# Side-chain swaps in a minibinder against RecX

The target is regulatory protein RecX from Mesoaciditogaceae.

Target sequence: MKKEKTLDNAKKDALMLLKVRPRSEWELSNRLLQKGYDDKVIENLIYEMKQKGFINDEKFAKLFAVDELELKFKGPKYIEYELKELKVDEEIIAKIVDEMMEGVDLKELFKLFLKNHPNDSYDKLFQKLVKRGFDPYTVKKLVREISKEMEVE

Starting binder sequence: MEMTYREVLSALYMSGEDDEAEAIEKDYKKMFPALLEKNPNATRKELAEMAEEEIARRLRRAR

All structures and outcomes here are computed rather than measured, with each swap judged by how a model scores the predicted interface.

## The helical faces

What does K29E do in the binder's second helix?

Prediction: It gives a better predicted binder. Binder K29 sits near target R21, where like charges repel. Glutamate forms a salt bridge with that arginine and rests against target V20, so the charge reversal probably explains the gain. This candidate becomes the parent sequence.

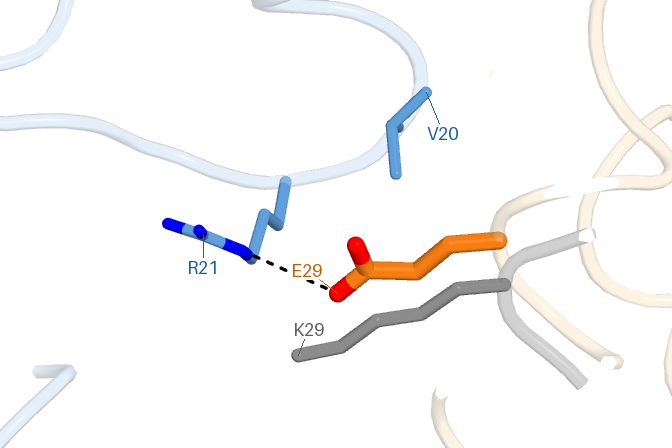
K29E beside target V20 and R21, with the old side chain gray, the new one orange and target residues blue. Here and below, any dashes link polar atoms that lie close in one sampled model; the description keeps to bonds found in a majority of the models.

What follows from M14A in the first helix?

Prediction: A predicted loss, so the parent sequence stays. Methionine reaches a hydrophobic patch of target F73, L112 and F113. Alanine keeps F73 and a backbone hydrogen bond to target H117, and adds target N116, but gives up L112 and F113, which may be the cost here.

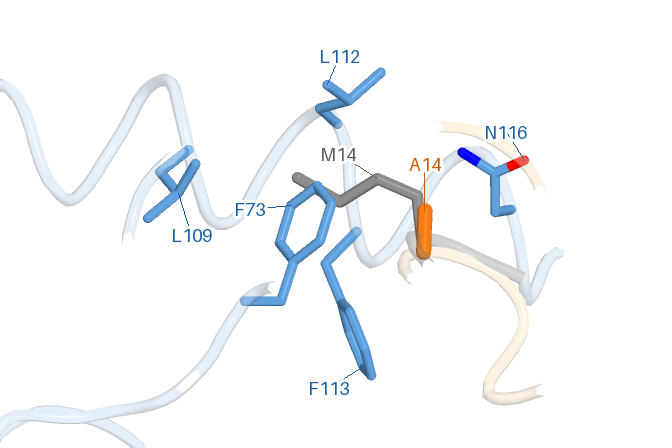
M14A with target F73, L109, L112, F113 and N116.

How does L47Q fare in the third helix?

Prediction: It is inferior by the score. Leucine only grazes target K19, and glutamine makes no lasting contact. So small a contact explains little; the leucine may also help hold the binder's helices together.

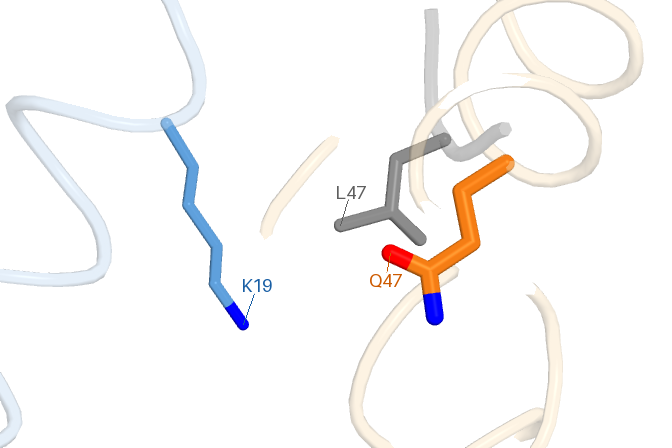
L47Q with target K19.

What if E25Q, in the second helix, accompanies L47E?

Prediction: The pair brings a large predicted loss. Neutral glutamine reduces the salt bridge with target K72 to a faint touch, while binder E47 brushes target K19 much as leucine does. Added contacts from binder F32 and P33 do not compensate. The missing charge pair is a plausible cause, but either swap could contribute.

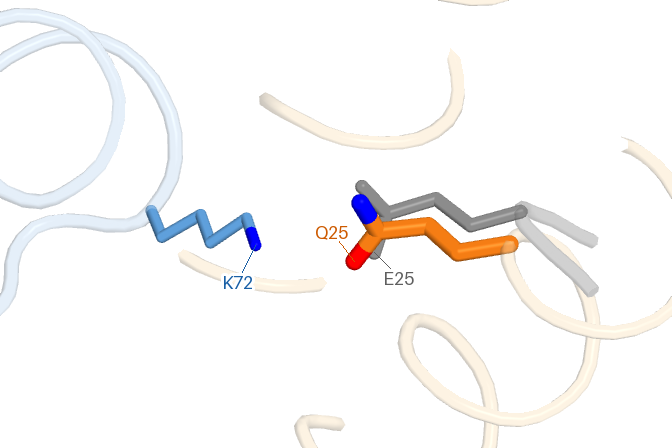
E25Q with target K72.

How do L9P and Y13R, in the first helix, combine with E25Q?

Prediction: This candidate is a far poorer predicted binder, and its placement is uncertain. In the parent sequence, binder L9 lies against target L71, while binder Y13 and E25 engage target K72. Proline may disrupt the helix, and the other swaps make the surroundings of that lysine more positive.

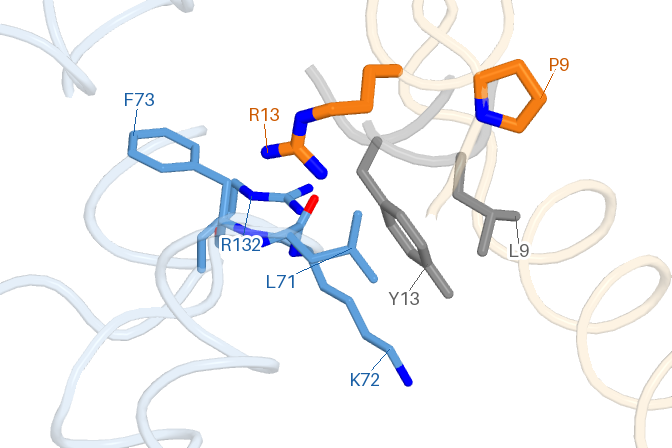
Y13R and L9P, laid onto the earlier design's pose, with target L71, K72, F73 and R132.

What comes of R6E, G16W and L36I together?

Prediction: A large predicted loss, with no reliable arrangement of the complex. In the first helix, binder R6 normally pairs with target D67, which glutamate would be expected to repel. Tryptophan may strain the loop near target H117, and isoleucine may alter the second helix's fit against target M16. Their effects cannot be separated.

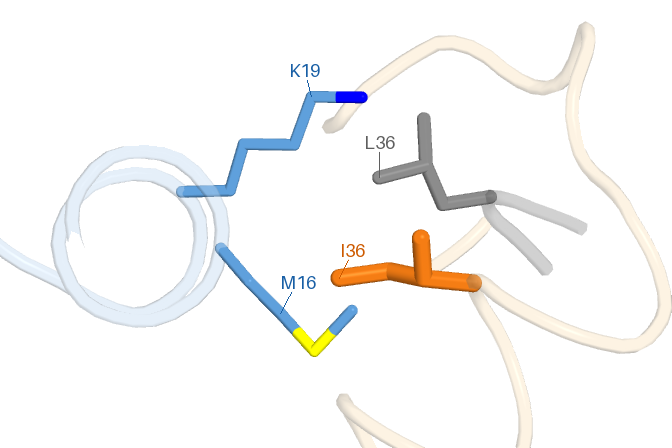
L36I with target M16 and K19.

What about S10Q in the first helix with P33I in the second?

Prediction: The combination is superior by the score. Serine scarcely reaches target L71, whereas the longer glutamine rests on it and hydrogen bonds to the backbone of target E70. Position 33 shifts its light contact from target M16 to V20, and binder F32 and L36 gain contact with target K19. Removing proline may also steady the helix. Both swaps carry forward, with neither singled out.

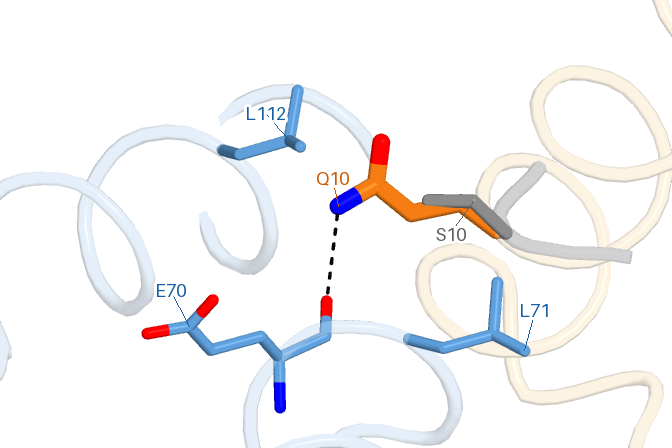
S10Q with target E70, L71 and L112.

## The loop and third helix near target K19

How does M14A fare alongside A42L and L59V?

Prediction: Together they yield a predicted gain, and all three enter the parent sequence. Binder A14 again gives up much of the hydrophobic patch. Loop residue 42 keeps its backbone hydrogen bond to target K19, and position 59, in the third helix, has no persistent target contact. Elsewhere, binder Q10 gains target F73, and binder E29 pairs with target R31. Since M14A alone is unfavorable in the earlier background, its companions or the updated parent sequence probably compensate.

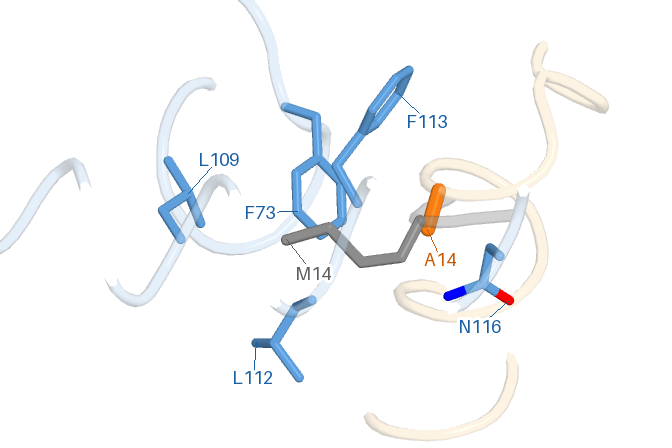
M14A with target F73, L109, L112, F113 and N116.

What happens with R44D, R61A and A62R in the third helix?

Prediction: The score is essentially unchanged, and the parent sequence stays. Binder R44 hydrogen bonds to the backbone of target K19 and V20; aspartate instead forms a salt bridge with K19, possibly an even trade. Positions 61 and 62 make no regular contact with the target before or after.

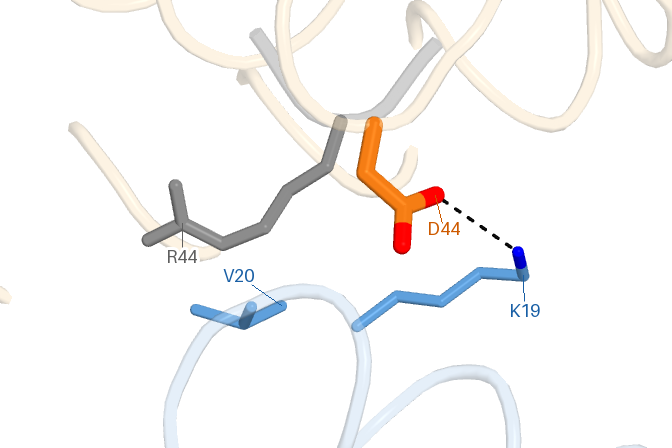
R44D with target K19 and V20.

And if R44D comes with L9I and R63Q?

Prediction: This is a poorer predicted binder. Aspartate again exchanges the hydrogen bonds for a salt bridge with target K19. Binder I9 still meets target L71, and the terminal position 63 remains unengaged. Because R44D is tolerated in the previous candidate, isoleucine's different shape or weaker helix preference is a suspect, though it is not tested alone.

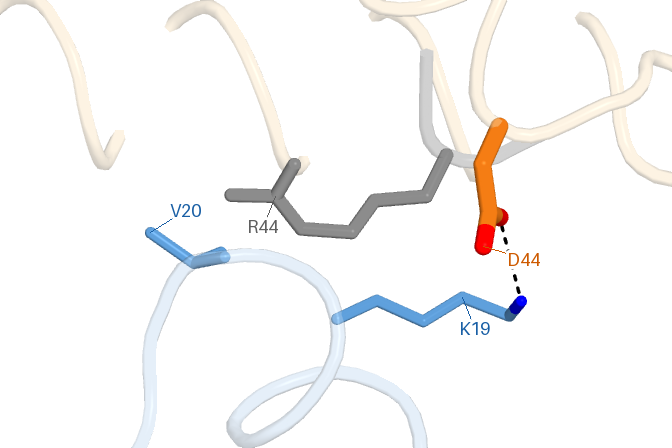
R44D with target K19 and V20.

What does L42V do in the binder's loop?

Prediction: It is far inferior by the score. The backbone hydrogen bond to target K19 survives, so that contact does not explain the result. Binder F32 loses target K19 and binder I33 loses target V20, although binder E29 regains its bridge to target R21. Valine branches close to the backbone and may reshape the loop, shifting the neighboring helix.

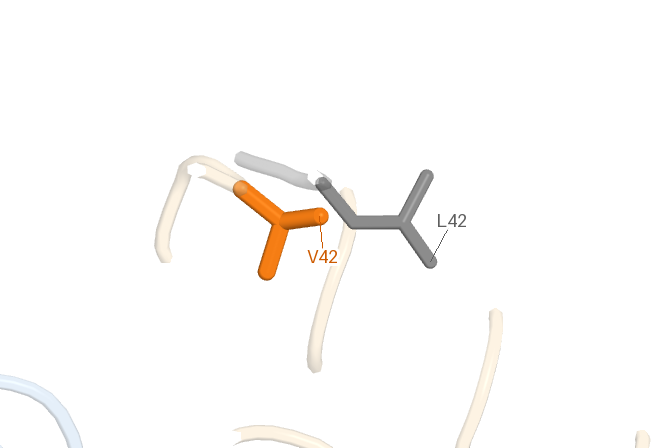
L42V, with no target residue close enough to be drawn.

What is the effect of Y28L, in the second helix, with L47A?

Prediction: The outcome is a predicted loss. Light contacts vanish between binder Y28 and target V20, and between binder L47 and target K19. Binder E29 also loses target R31, and binder E37 loses target M16. The larger original side chains may support the interface from within the binder.

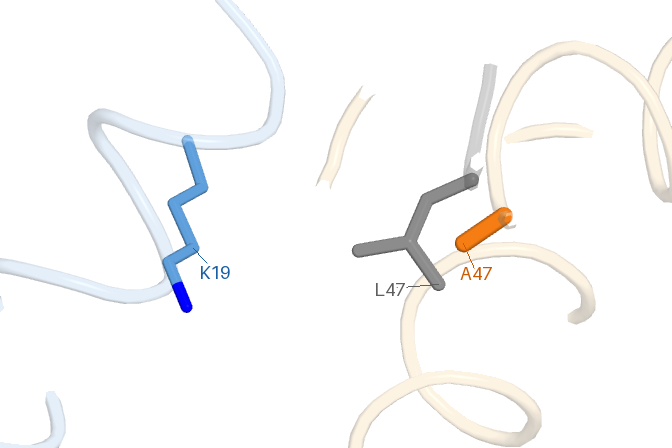
L47A with target K19.

## The second helix and its surroundings

How does A21G in the second helix fare with E53A and A62R in the third?

Prediction: The candidate is about level with the parent sequence and is not adopted. None of these positions holds a stable contact with the target, before or after, which fits the lack of effect.

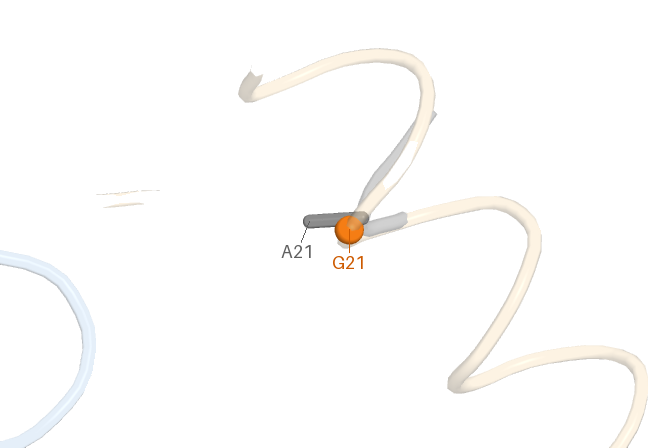
A21G, with no target residue near enough to show.

What does A21G do alone?

Prediction: Again there is no appreciable change, and alanine stays. Glycine often destabilizes helices, but no clear penalty appears at this position outside the contact surface. The result also suggests that E53A and A62R together matter little.

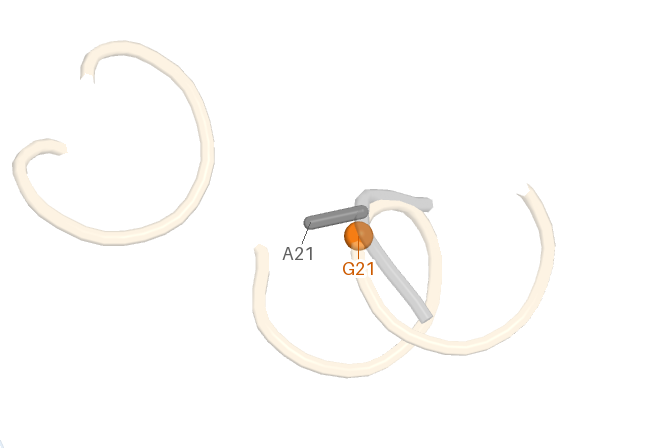
A21G, with no target residue within drawing range.

What results from R6V, E25W and L36Y?

Prediction: They make a much poorer predicted binder. Valine loses the salt bridge to target D67, and tryptophan loses the one to target K72, although binder E22 picks up that lysine. Binder L9 also leaves target L71. Tyrosine preserves the contacts with target M16 and K19, so the removed charges are the likelier cause.

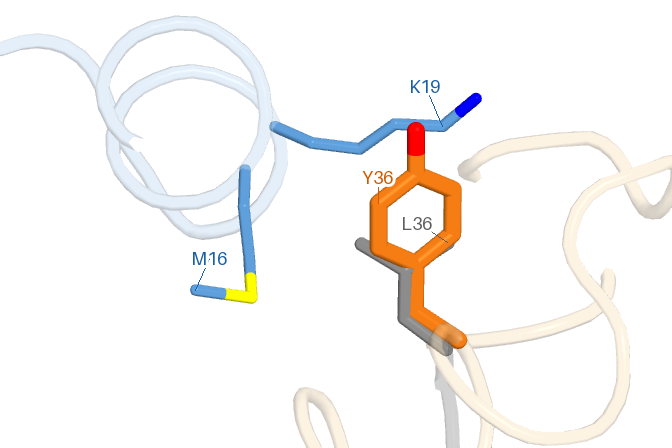
L36Y with target M16 and K19.

How do R6K, E29W and F32Q act together?

Prediction: The predicted loss is large. Lysine keeps the positive charge and contact with target L71, yet misses target D67. Tryptophan lies against target V20 and R21 but cannot replace glutamate's salt bridges to target R23 and R31. Glutamine retains V20 while losing phenylalanine's contact with target K19. Lost charge pairing may dominate, though no swap is isolated.

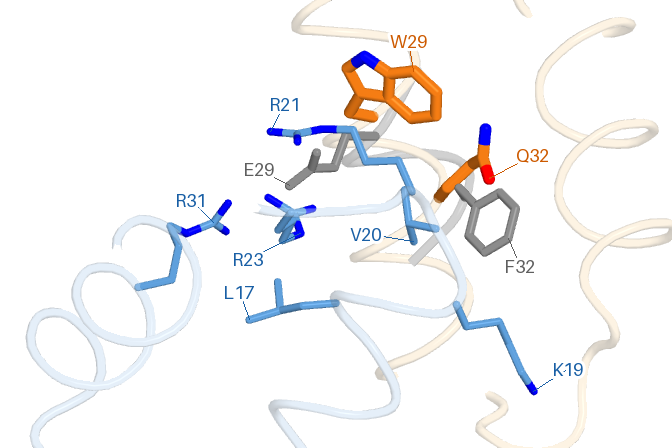
E29W and F32Q with target L17, K19, V20, R21, R23 and R31.

## The whole interface

The best design carries S10Q, M14A, K29E, P33I, A42L and L59V. It is far superior to the start by the score, and its interface is predicted with confidence.

Final sequence: MEMTYREVLQALYASGEDDEAEAIEKDYEKMFIALLEKNPNLTRKELAEMAEEEIARRVRRAR

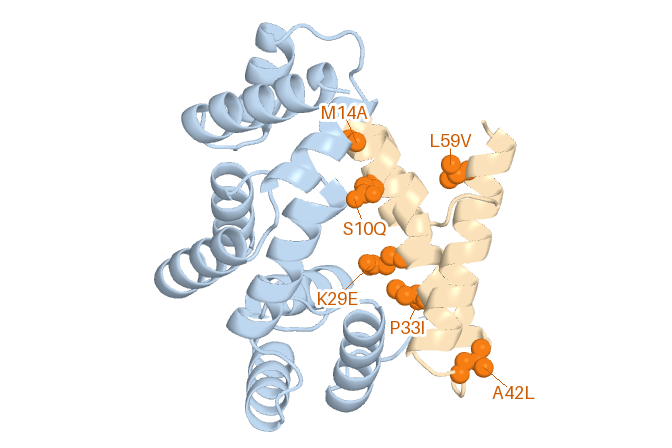
The final complex, with the target pale blue, the binder pale orange and side chains that differ from the start as orange spheres.

The predictions favor matched charges, most clearly glutamate at binder position 29, facing the target's arginines. They also favor keeping binder R6 opposite target D67 and binder E25 opposite target K72, though that evidence comes from combined swaps. Binder D18 pairs with target R132 but is untested.

Between these charges, the favored design covers target L71, K72 and F73 with binder L9, Q10, Y13 and A14, with the glutamine also reaching the target backbone. Hydrophobic binder F32, I33 and L36 cover target M16, K19 and V20. Leucine is preferred to valine at binder position 42 and to glutamine at 47, while position 44 can accept arginine or, in one combination, aspartate.

The predictions argue against lysine at position 29 and against shortening M14 without accompanying changes. They also disfavor combinations that strip the salt bridges at positions 6, 25 or 29, including those that put proline in the first helix or tryptophan in the loop after it.